Client: What is the target, and where does the antibody Fv sit on it?

Consultant: It is an Hpt domain-containing protein from Eisenbergiella tayi. The site is mostly helical, with a hydrophobic patch beside an acidic stretch. All structures and binding effects here are computed, not measured.

Client: The target sequence is: MKFLKMVLKDTSFKDLCDAMEEQDYEKAFRAVHTLKGVLLNLGLTVQGRYAAALTEALRGRQENEEIKPLFTQLVSSYGEMCSAIKELAETSETGGIQNG

The starting design is: VH: QVQLQQSDAELVKPGASVKISCKASGYNFLRYEYHWAKQKPEQGLEWIGYINQALGESKYNEKFKGKATLTADKSSSTAYMQLNSLTSEDSAVYFCKRGTSKHWGQGTTLTVSS VL: DIQMTQSPASLSVSVGETVTITCRASENKPIEDAWYQQKQGKSPQLLVYATMVLKDGVPSRFSGSGSGTQYSLKINSLQSEDFGSYYCQHTKDDPRTFGGGTRLEIK

Computed backbone of the complex, before any changes:
């Protein structure tokens, strides 16, 4: 749980989304490359694979037909992950945990 | 400072055409898509379409094909929407926006009256 | 084409309450969701994009979430300046459909 909460604090996803909104594919490549490393190191292999695919699509730093669909897939999968993490964290906090 | 300035309100007769402008300033006009939306009084928003002049790309909501034509002029940094064969159903506020989300024009009110 | 069914259409609440507005996508496939606030007589203003990314300057009491067919905007501890209309939008490729809107009013 602690490692998964760290995913919610990571800024590379926001940086990727900002870069994509501005169509700045250099920044988008750097952000998704970082995000891929974060996701894979935390064992989030599904999201990490989507980030890896988008990393390869962005390697040329220019628009192509693969970037937008892969970005949308990553956003969708990341959303599922974040919802699951928040539910688990809320269950732990409200479930009468007695730790010190 | 990113700004989108739309043309003034229009009052037109049924059957006419109108061309609404959206002048961009504060950034490189060609880097972005320009989207258009319609909002009738006391109603929700409808997406009309977008143009990306740099990529030679435009897309339309099927509902607005034949009604709306999107163009852009890089020399004046201005996106345009022409509305044809106007009826009272076209009376609305029309917004332009840059990209999908962040920067909106102030809106242009179109009134079609007989 | 993906339609976004937004609910509720209107909501009357007090300052300090927590509000959730939902949009249901008509197809279960990857999409991106955005949320806008619109004050009467003004242009819509972005709150959330890419489903869960808060626009810089938007208060942290706003949050977006969702996947599949279910997307939501949550407002914790509602403030008086939060009253107005809210719209979701599917921002994937065409058509980029808006939800029908939610009018949030003071009780």
């Amino acid at each position: 749980m602690k490692f998964l909460k760290m995913v919610l604090k990571d800024t590379s996803f926001k940086d990727l989304c900002d870069a994509m909104e501005e169509q700045d594919y250099e920044k988008a490549f750097r952000a998704v490359h970082t995000l891929k490393g974060v996701l894979l190191n935390l064992g989030l292999t599904v999201q990490g694979r989507y980030a890896a695919a988008l990393t390869e699509a962005l390697r040329g730093r220019q628009e192509n037909e693969e970037i937008k669909p892969l970005f949308t897939q990553l956003v969708s999968s990341y959303g599922e992950m974040c919802s699951a993490i928040k539910e688990l964290a809320e269950t732990s906090e409200t479930g009468g945990i007695q730790n010190g | 400072q990113v700004q989108l300035q739309q043309s003034d309100a229009e009052l037109v007769k049924p059957g006419a055409s109108v061309k609404i402008s959206c002048k961009a300033s504060g950034y490189n006009f060609l880097r972005y898509e320009y989207h258009w939306a319609k909002q009738k009084p006391e109603q929700g928003l409808e997406w009309i379409g977008y143009i990306n002049q740099a990529l030679g790309e435009s897309k339309y909501n099927e509902k607005f094909k034949g009604k709306a034509t999107l163009t852009a002029d890089k020399s004046s940094s201005t996106a345009y929407m022409q509305l044809n064969s106007l009826t009272s159903e076209d009376s609305a506020v029309y917004f332009c926006k840059r990209g999908t989300s962040k920067h909106w024009g102030q809106g242009t009110t179109l009134t079609v009256s007989s | 084409d993906i339609q976004m069914t937004q609910s509720p259409a209107s909501l009357s609440v007090s300052v300090g309450e927590t509000v959730t507005i939902t949009c249901r996508a008509s197809e279960n496939k990857p999409i991106e969701d955005a949320w806008y606030q619109q004050k009467q007589g003004k242009s819509p203003q972005l709150l959330v994009y890419a489903t869960m990314v808060l626009k810089d300057g938007v208060p942290s009491r706003f949050s977006g979430s969702g996947s599949g067919t279910q997307y939501s905007l949550k407002i914790n501890s509602l403030q008086s300046e939060d009253f107005g209309s809210y719209y979701c939008q599917h921002t994937k490729d065409d058509p980029r459909t808006f939800g029908g809107g939610t009018r949030l009013e003071i009780k």

Numbering is sequential along each chain. Binder residues are marked VH or VL; unmarked residues are the target's. In the model, does VL Y49E/D56L tighten or loosen the complex?

Consultant: It loosens it greatly, and the pose changes. Framework residue VL Y49 gives up packing on C17 and a hydrogen bond to D18, while VL D56 in CDR-L2 loses its salt bridge to K14. Their replacements lie against A53 and E65 instead.

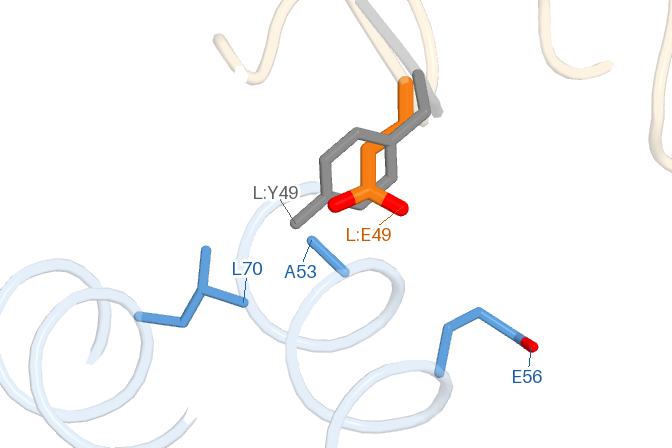
VL Y49E near target A53, E56 and L70, with the old binder overlaid on the new pose (old side chain gray, new orange, target blue). Here and below, any dashes link polar atoms that lie close in one sampled model; the text counts only contacts that most of the models share.

Client: Is VH T100L with VL E32L/M52V predicted to retain, exceed or fall short of the starting binding?

Consultant: It roughly retains it, so the start remains the best design so far. In CDR-L1, VL L32 packs on F71, T72 and V75 as glutamate does, without the hydrogen bond to T72. VH L100 in CDR-H3 loses a hydrogen bond to E21, and VL V52 keeps only F13 from methionine's broader patch.

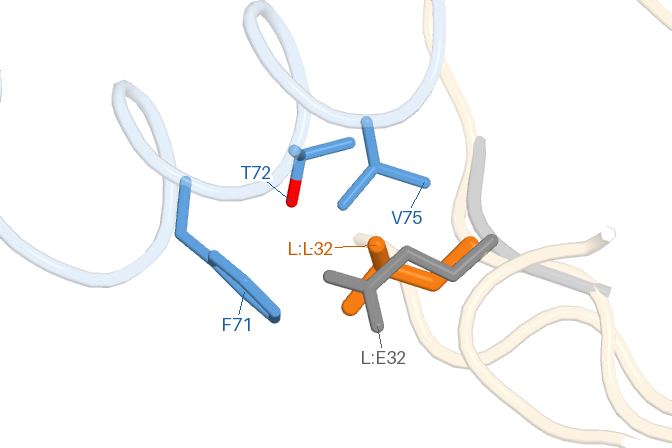
VL E32L with target F71, T72 and V75.

Client: Does VH R98A with VL E32I/V53S hurt predicted binding?

Consultant: Yes, it hurts. VH A98 cannot form arginine's salt bridge to E22, and small, polar VL S53 only grazes C17, where valine covers F13, K14 and C17. VL I32 preserves its packing, so the other two are likelier causes.

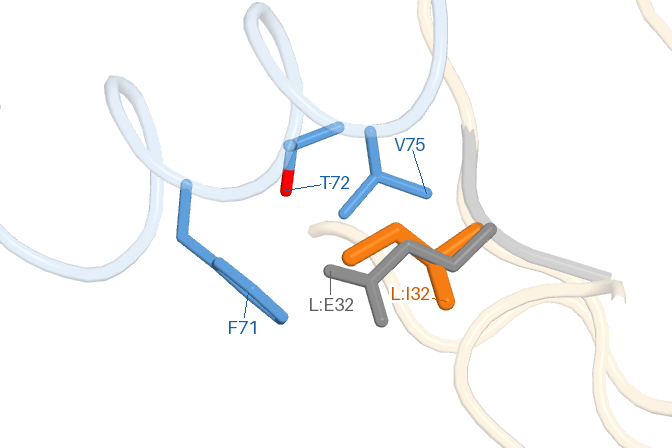
VL E32I with target F71, T72 and V75.

Client: Is the predicted effect of VH R31M with VL E32D/Y49S/L54V enhancing, neutral or detrimental?

Consultant: Strongly detrimental, with no reliable pose. Methionine cannot reproduce the side-chain hydrogen bonds from VH R31, in CDR-H1, to the backbone of E22 and Q23. Serine also removes the VL Y49 ring, but neither loss is isolated.

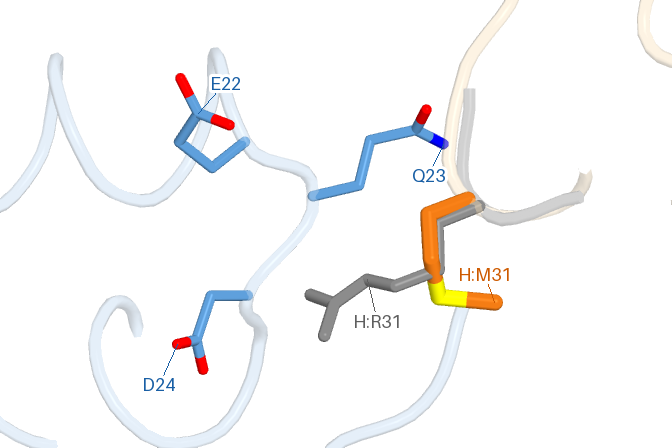
VH R31M overlaid on the earlier pose, near target E22, Q23 and D24.

Client: Should VH R31Y with VL Y49N/T51D/L54R make the binder stick better?

Consultant: No, predicted binding is far worse, and the placement is uncertain. The same VH R31 and VL Y49 side chains go, while charges arrive at two positions that only brush V75 and K14.

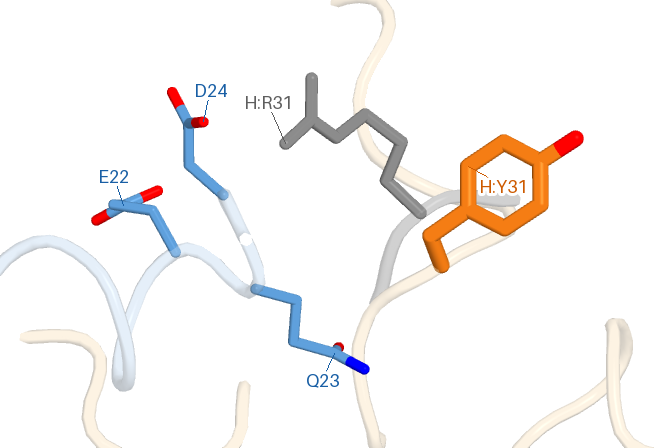
VH R31Y overlaid on the earlier pose, near target E22, Q23 and D24.

Client: Does VH R31K/S101L with VL D94N tighten or loosen the modelled complex?

Consultant: It tightens it, and becomes the best design so far. VH K31 packs on Q23 and hydrogen-bonds to it through its own backbone. VH L101 keeps the backbone bond to E21 and trades serine's side-chain bond for packing. VL position 94 makes no lasting contact either way. The added packing plausibly helps.

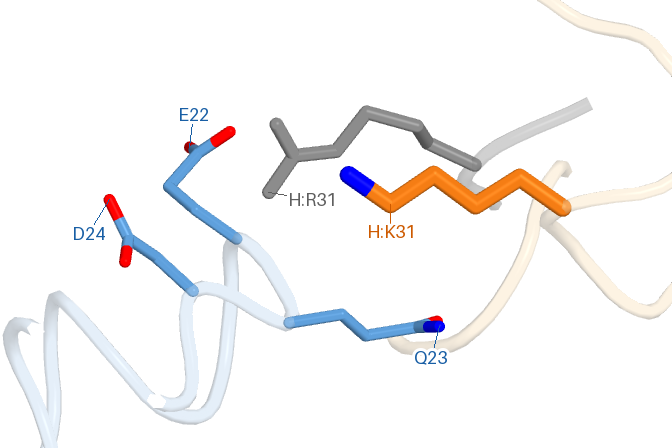
VH R31K with target E22, Q23 and D24.

Client: How does VH Y32H with VL E32V compare with that design in predicted binding?

Consultant: It falls far short. VH H32 gains hydrogen bonds to Q23, but the shorter VL V32 loses F71 and the bond to T72. VH E33 also approaches the like-charged E63, which may add a penalty.

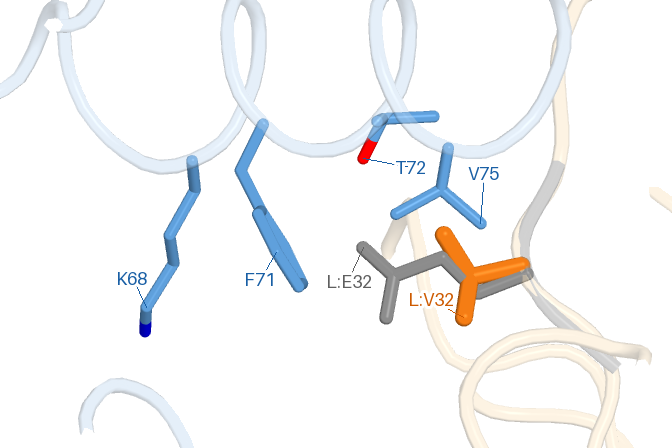
VL E32V with target K68, F71, T72 and V75.

Client: Is VL P30Y/M52V/V53E/T91Y expected to hurt binding?

Consultant: Yes, badly, and no dependable pose emerges. A bulky ring replaces VL P30, which rests on T72 and Q73, and a charge replaces VL V53 beside F13 and C17. Either could disturb the fit.

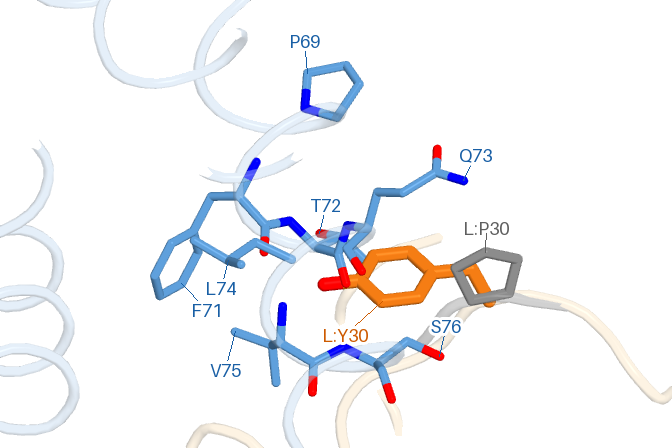
VL P30Y overlaid on the earlier pose, near target P69 and F71 through S76.

Client: How would you classify the predicted effect of VH K102H with VL I31S/E32N?

Consultant: Strongly detrimental, without a trustworthy pose. VH K102 packs on E21 and forms a salt bridge with E22, which mostly neutral histidine is unlikely to match. Short, polar VL N32 probably covers F71 and V75 poorly.

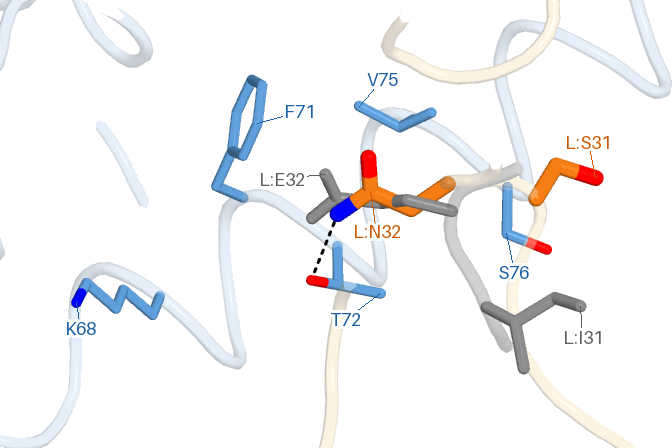
VL E32N/I31S with target K68, F71, T72, V75 and S76.

Client: Does VL I31T/A50I/T91D make it stick better in the model?

Consultant: No, much worse, and the binder finds no convincing position. VL A50 sits against C17 and V75, where isoleucine may not fit. The other two positions have little or no contact beforehand.

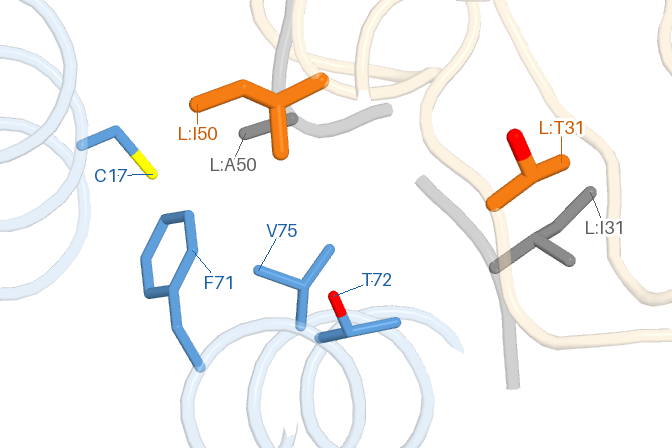
VL A50I/I31T with target C17, F71, T72 and V75.

Client: Does VH K31G/L101Q with VL P30V/I31P tighten or loosen the predicted complex?

Consultant: It loosens it greatly, leaving the pose unresolved. Glycine removes the side chain packed on Q23, glutamine replaces the leucine against E21, and moving the proline may reshape CDR-L1.

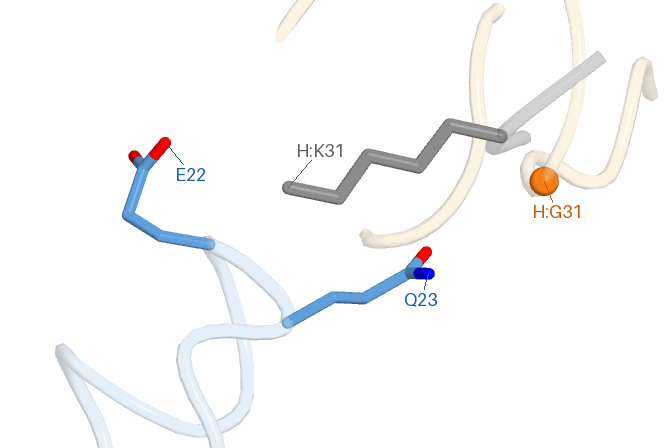
VH K31G overlaid on the earlier pose, near target E22 and Q23.

Client: Does VH K102L with VL I31L/L54Y retain, exceed or fall short of the best design so far in modelled binding?

Consultant: It falls far short. VH L102 loses the salt bridge and hardly reaches E21 or E22, while VL A50 slips off C17. A new backbone hydrogen bond from VL Y54 to K14 apparently cannot compensate.

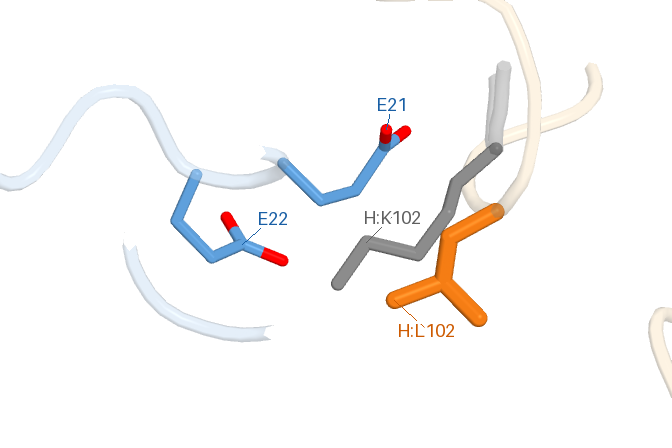
VH K102L with target E21 and E22.

Client: Does VH G99A/T100L with VL E32L hurt computed binding?

Consultant: Yes, it hurts, though the contacts do not clearly say why. VH L100 adds packing on E22, and VL L32 keeps its three neighbors but not the T72 hydrogen bond. VL A50 loses V75. VH A99 makes no stable contact, but might constrain the loop.

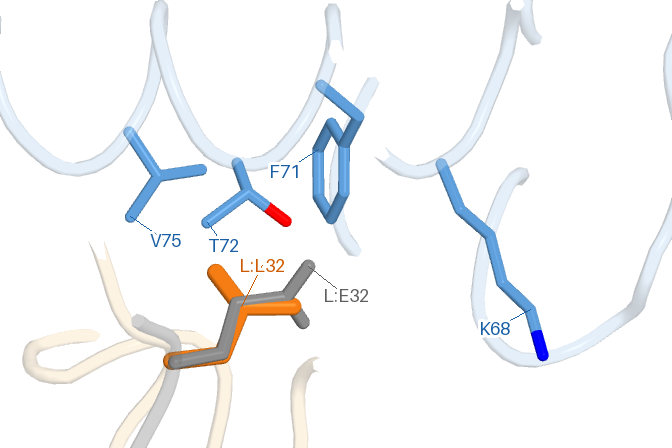
VL E32L with target K68, F71, T72 and V75.

Client: Is VH T100M/L101F with VL E32L/M52V predicted to be enhancing, neutral or detrimental?

Consultant: Enhancing, so it is now the best design so far. Where threonine packs only on E21, the long, flexible VH M100 reaches M20 and F71 and bonds to E21 through its backbone. VH F101 retains leucine's E21 contacts, VL L32 covers F71, T72 and V75, and VL V52 meets F13, Y78 and C82. Broader hydrophobic contact may explain the shared gain.

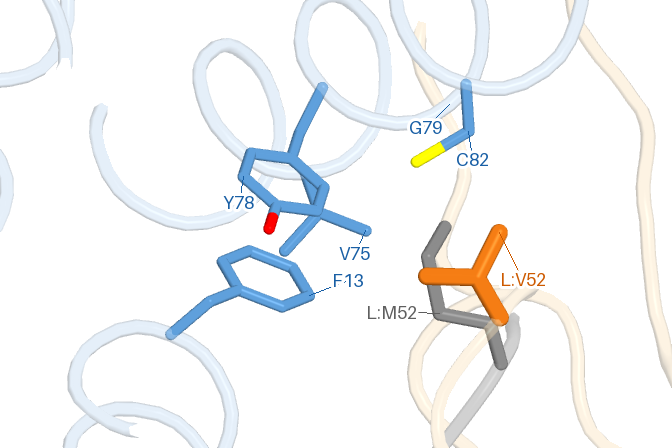
VL M52V with target F13, V75, Y78, G79 and C82.

Client: Should VH E33D with VL V52A make that design stick better?

Consultant: No, predicted binding is far worse. VL A52 seems too small, losing all of valine's packing. VH D33 gains a salt bridge to K68, but VH K31 and VH Y32 lose hydrogen bonds to the target's backbone.

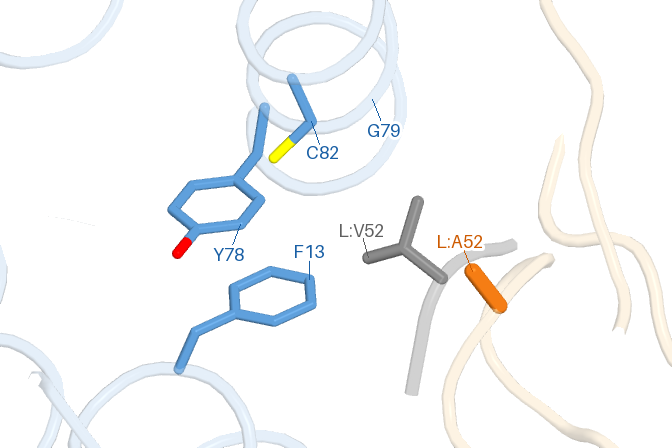
VL V52A with target F13, Y78, G79 and C82.

Client: In the model, does VH K102F with VL T91D tighten or loosen the complex?

Consultant: It tightens it, and becomes the best design so far. In CDR-L3, VL D91 forms a salt bridge with K68, where threonine has no lasting contact. VH F102 gives up lysine's salt bridge, by now with D18, but keeps its packing and backbone bond to E21. VL T91D also appears in an earlier, much weaker mutant, so context matters.

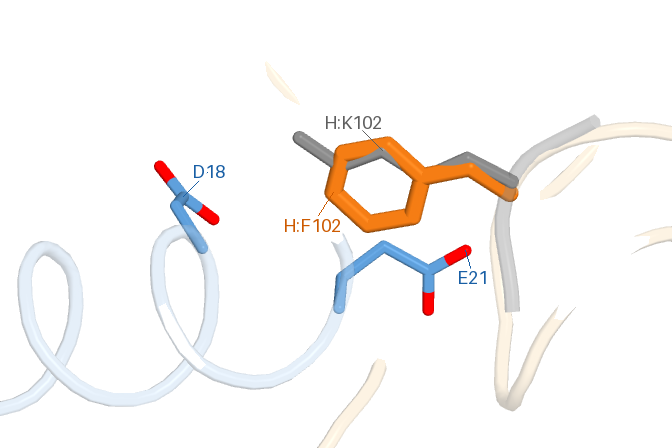
VH K102F with target D18 and E21.

Client: Is VH Y32Q with VL Y49V predicted to retain, exceed or fall short of that binding?

Consultant: It falls far short. VH Q32 only skims Q23, whereas tyrosine packs on E22 and Q23 and bonds to the E22 backbone. VL V49 reaches neither C17 nor D18, and VH K31 loses hydrogen bonds too.

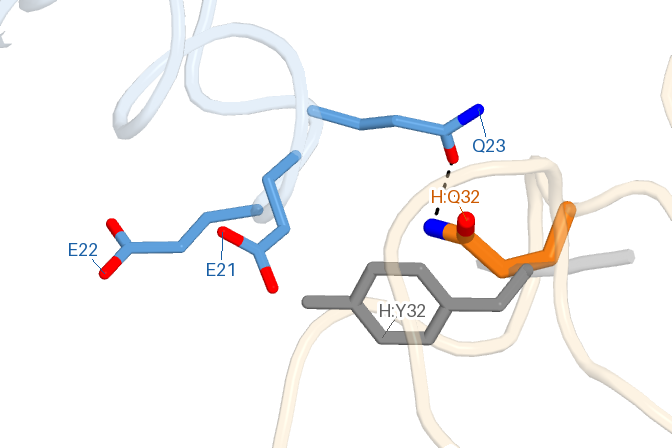
VH Y32Q with target E21, E22 and Q23.

Client: Does VH L55F with VL Y49I hurt predicted binding?

Consultant: Yes, severely. VH F55 in CDR-H2 packs more fully on E63, and VL I49 still touches C17, but it has no hydroxyl for D18. VH M100 and VH F101 also lose their backbone bonds to E21, suggesting a wider shift.

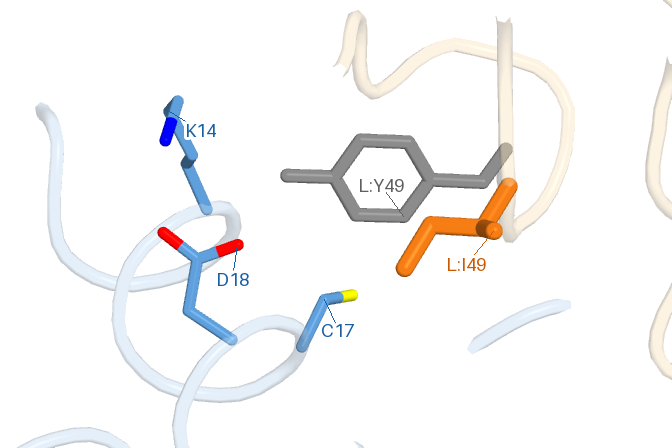
VL Y49I with target K14, C17 and D18.

Client: Which design is best overall?

Consultant: The one carrying VH R31K/T100M/S101F/K102F and VL E32L/M52V/T91D/D94N. Its predicted binding is far better than the start's, with a confidently modelled interface. Its sequence is: VH: QVQLQQSDAELVKPGASVKISCKASGYNFLKYEYHWAKQKPEQGLEWIGYINQALGESKYNEKFKGKATLTADKSSSTAYMQLNSLTSEDSAVYFCKRGMFFHWGQGTTLTVSS VL: DIQMTQSPASLSVSVGETVTITCRASENKPILDAWYQQKQGKSPQLLVYATVVLKDGVPSRFSGSGSGTQYSLKINSLQSEDFGSYYCQHDKDNPRTFGGGTRLEIK

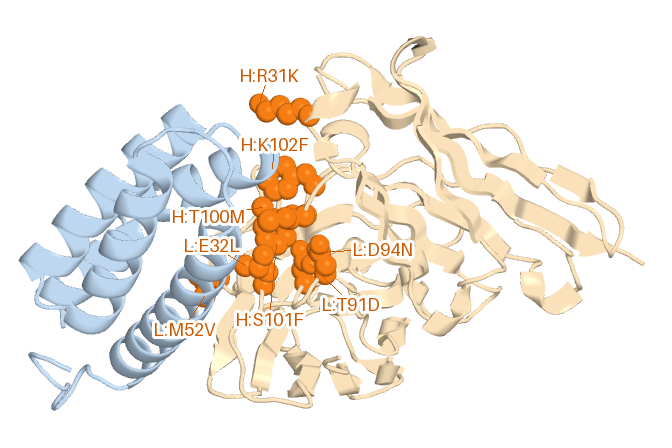
The final complex, with the target pale blue, the binder pale orange and side chains that differ from the start as orange spheres.

Client: What does this target want from a binder?

Consultant: The predictions favor hydrophobic packing framed by polar anchors, although mutations come in groups, so individual roles are inferred. The helical patch suits leucine at VL 32 against F71 and V75, alanine at VL 50, valines at VL 52 and 53, and methionine at VH 100 reaching M20 and F71. Phenylalanines at VH 101 and 102 accompany backbone bonds to E21.

Around that, the predictions favor VH K31 and VH Y32 at the E22–Q23 turn, and salt bridges from VH R98 to E22, VL D56 to K14 and VL D91 to K68. Keep VL Y49 for C17 and D18, since every mutant replacing it is predicted to be far weaker. Avoid replacing VL P30, enlarging VL A50, shrinking VL V52, or putting short side chains at VL 32 or polar ones at VL 53.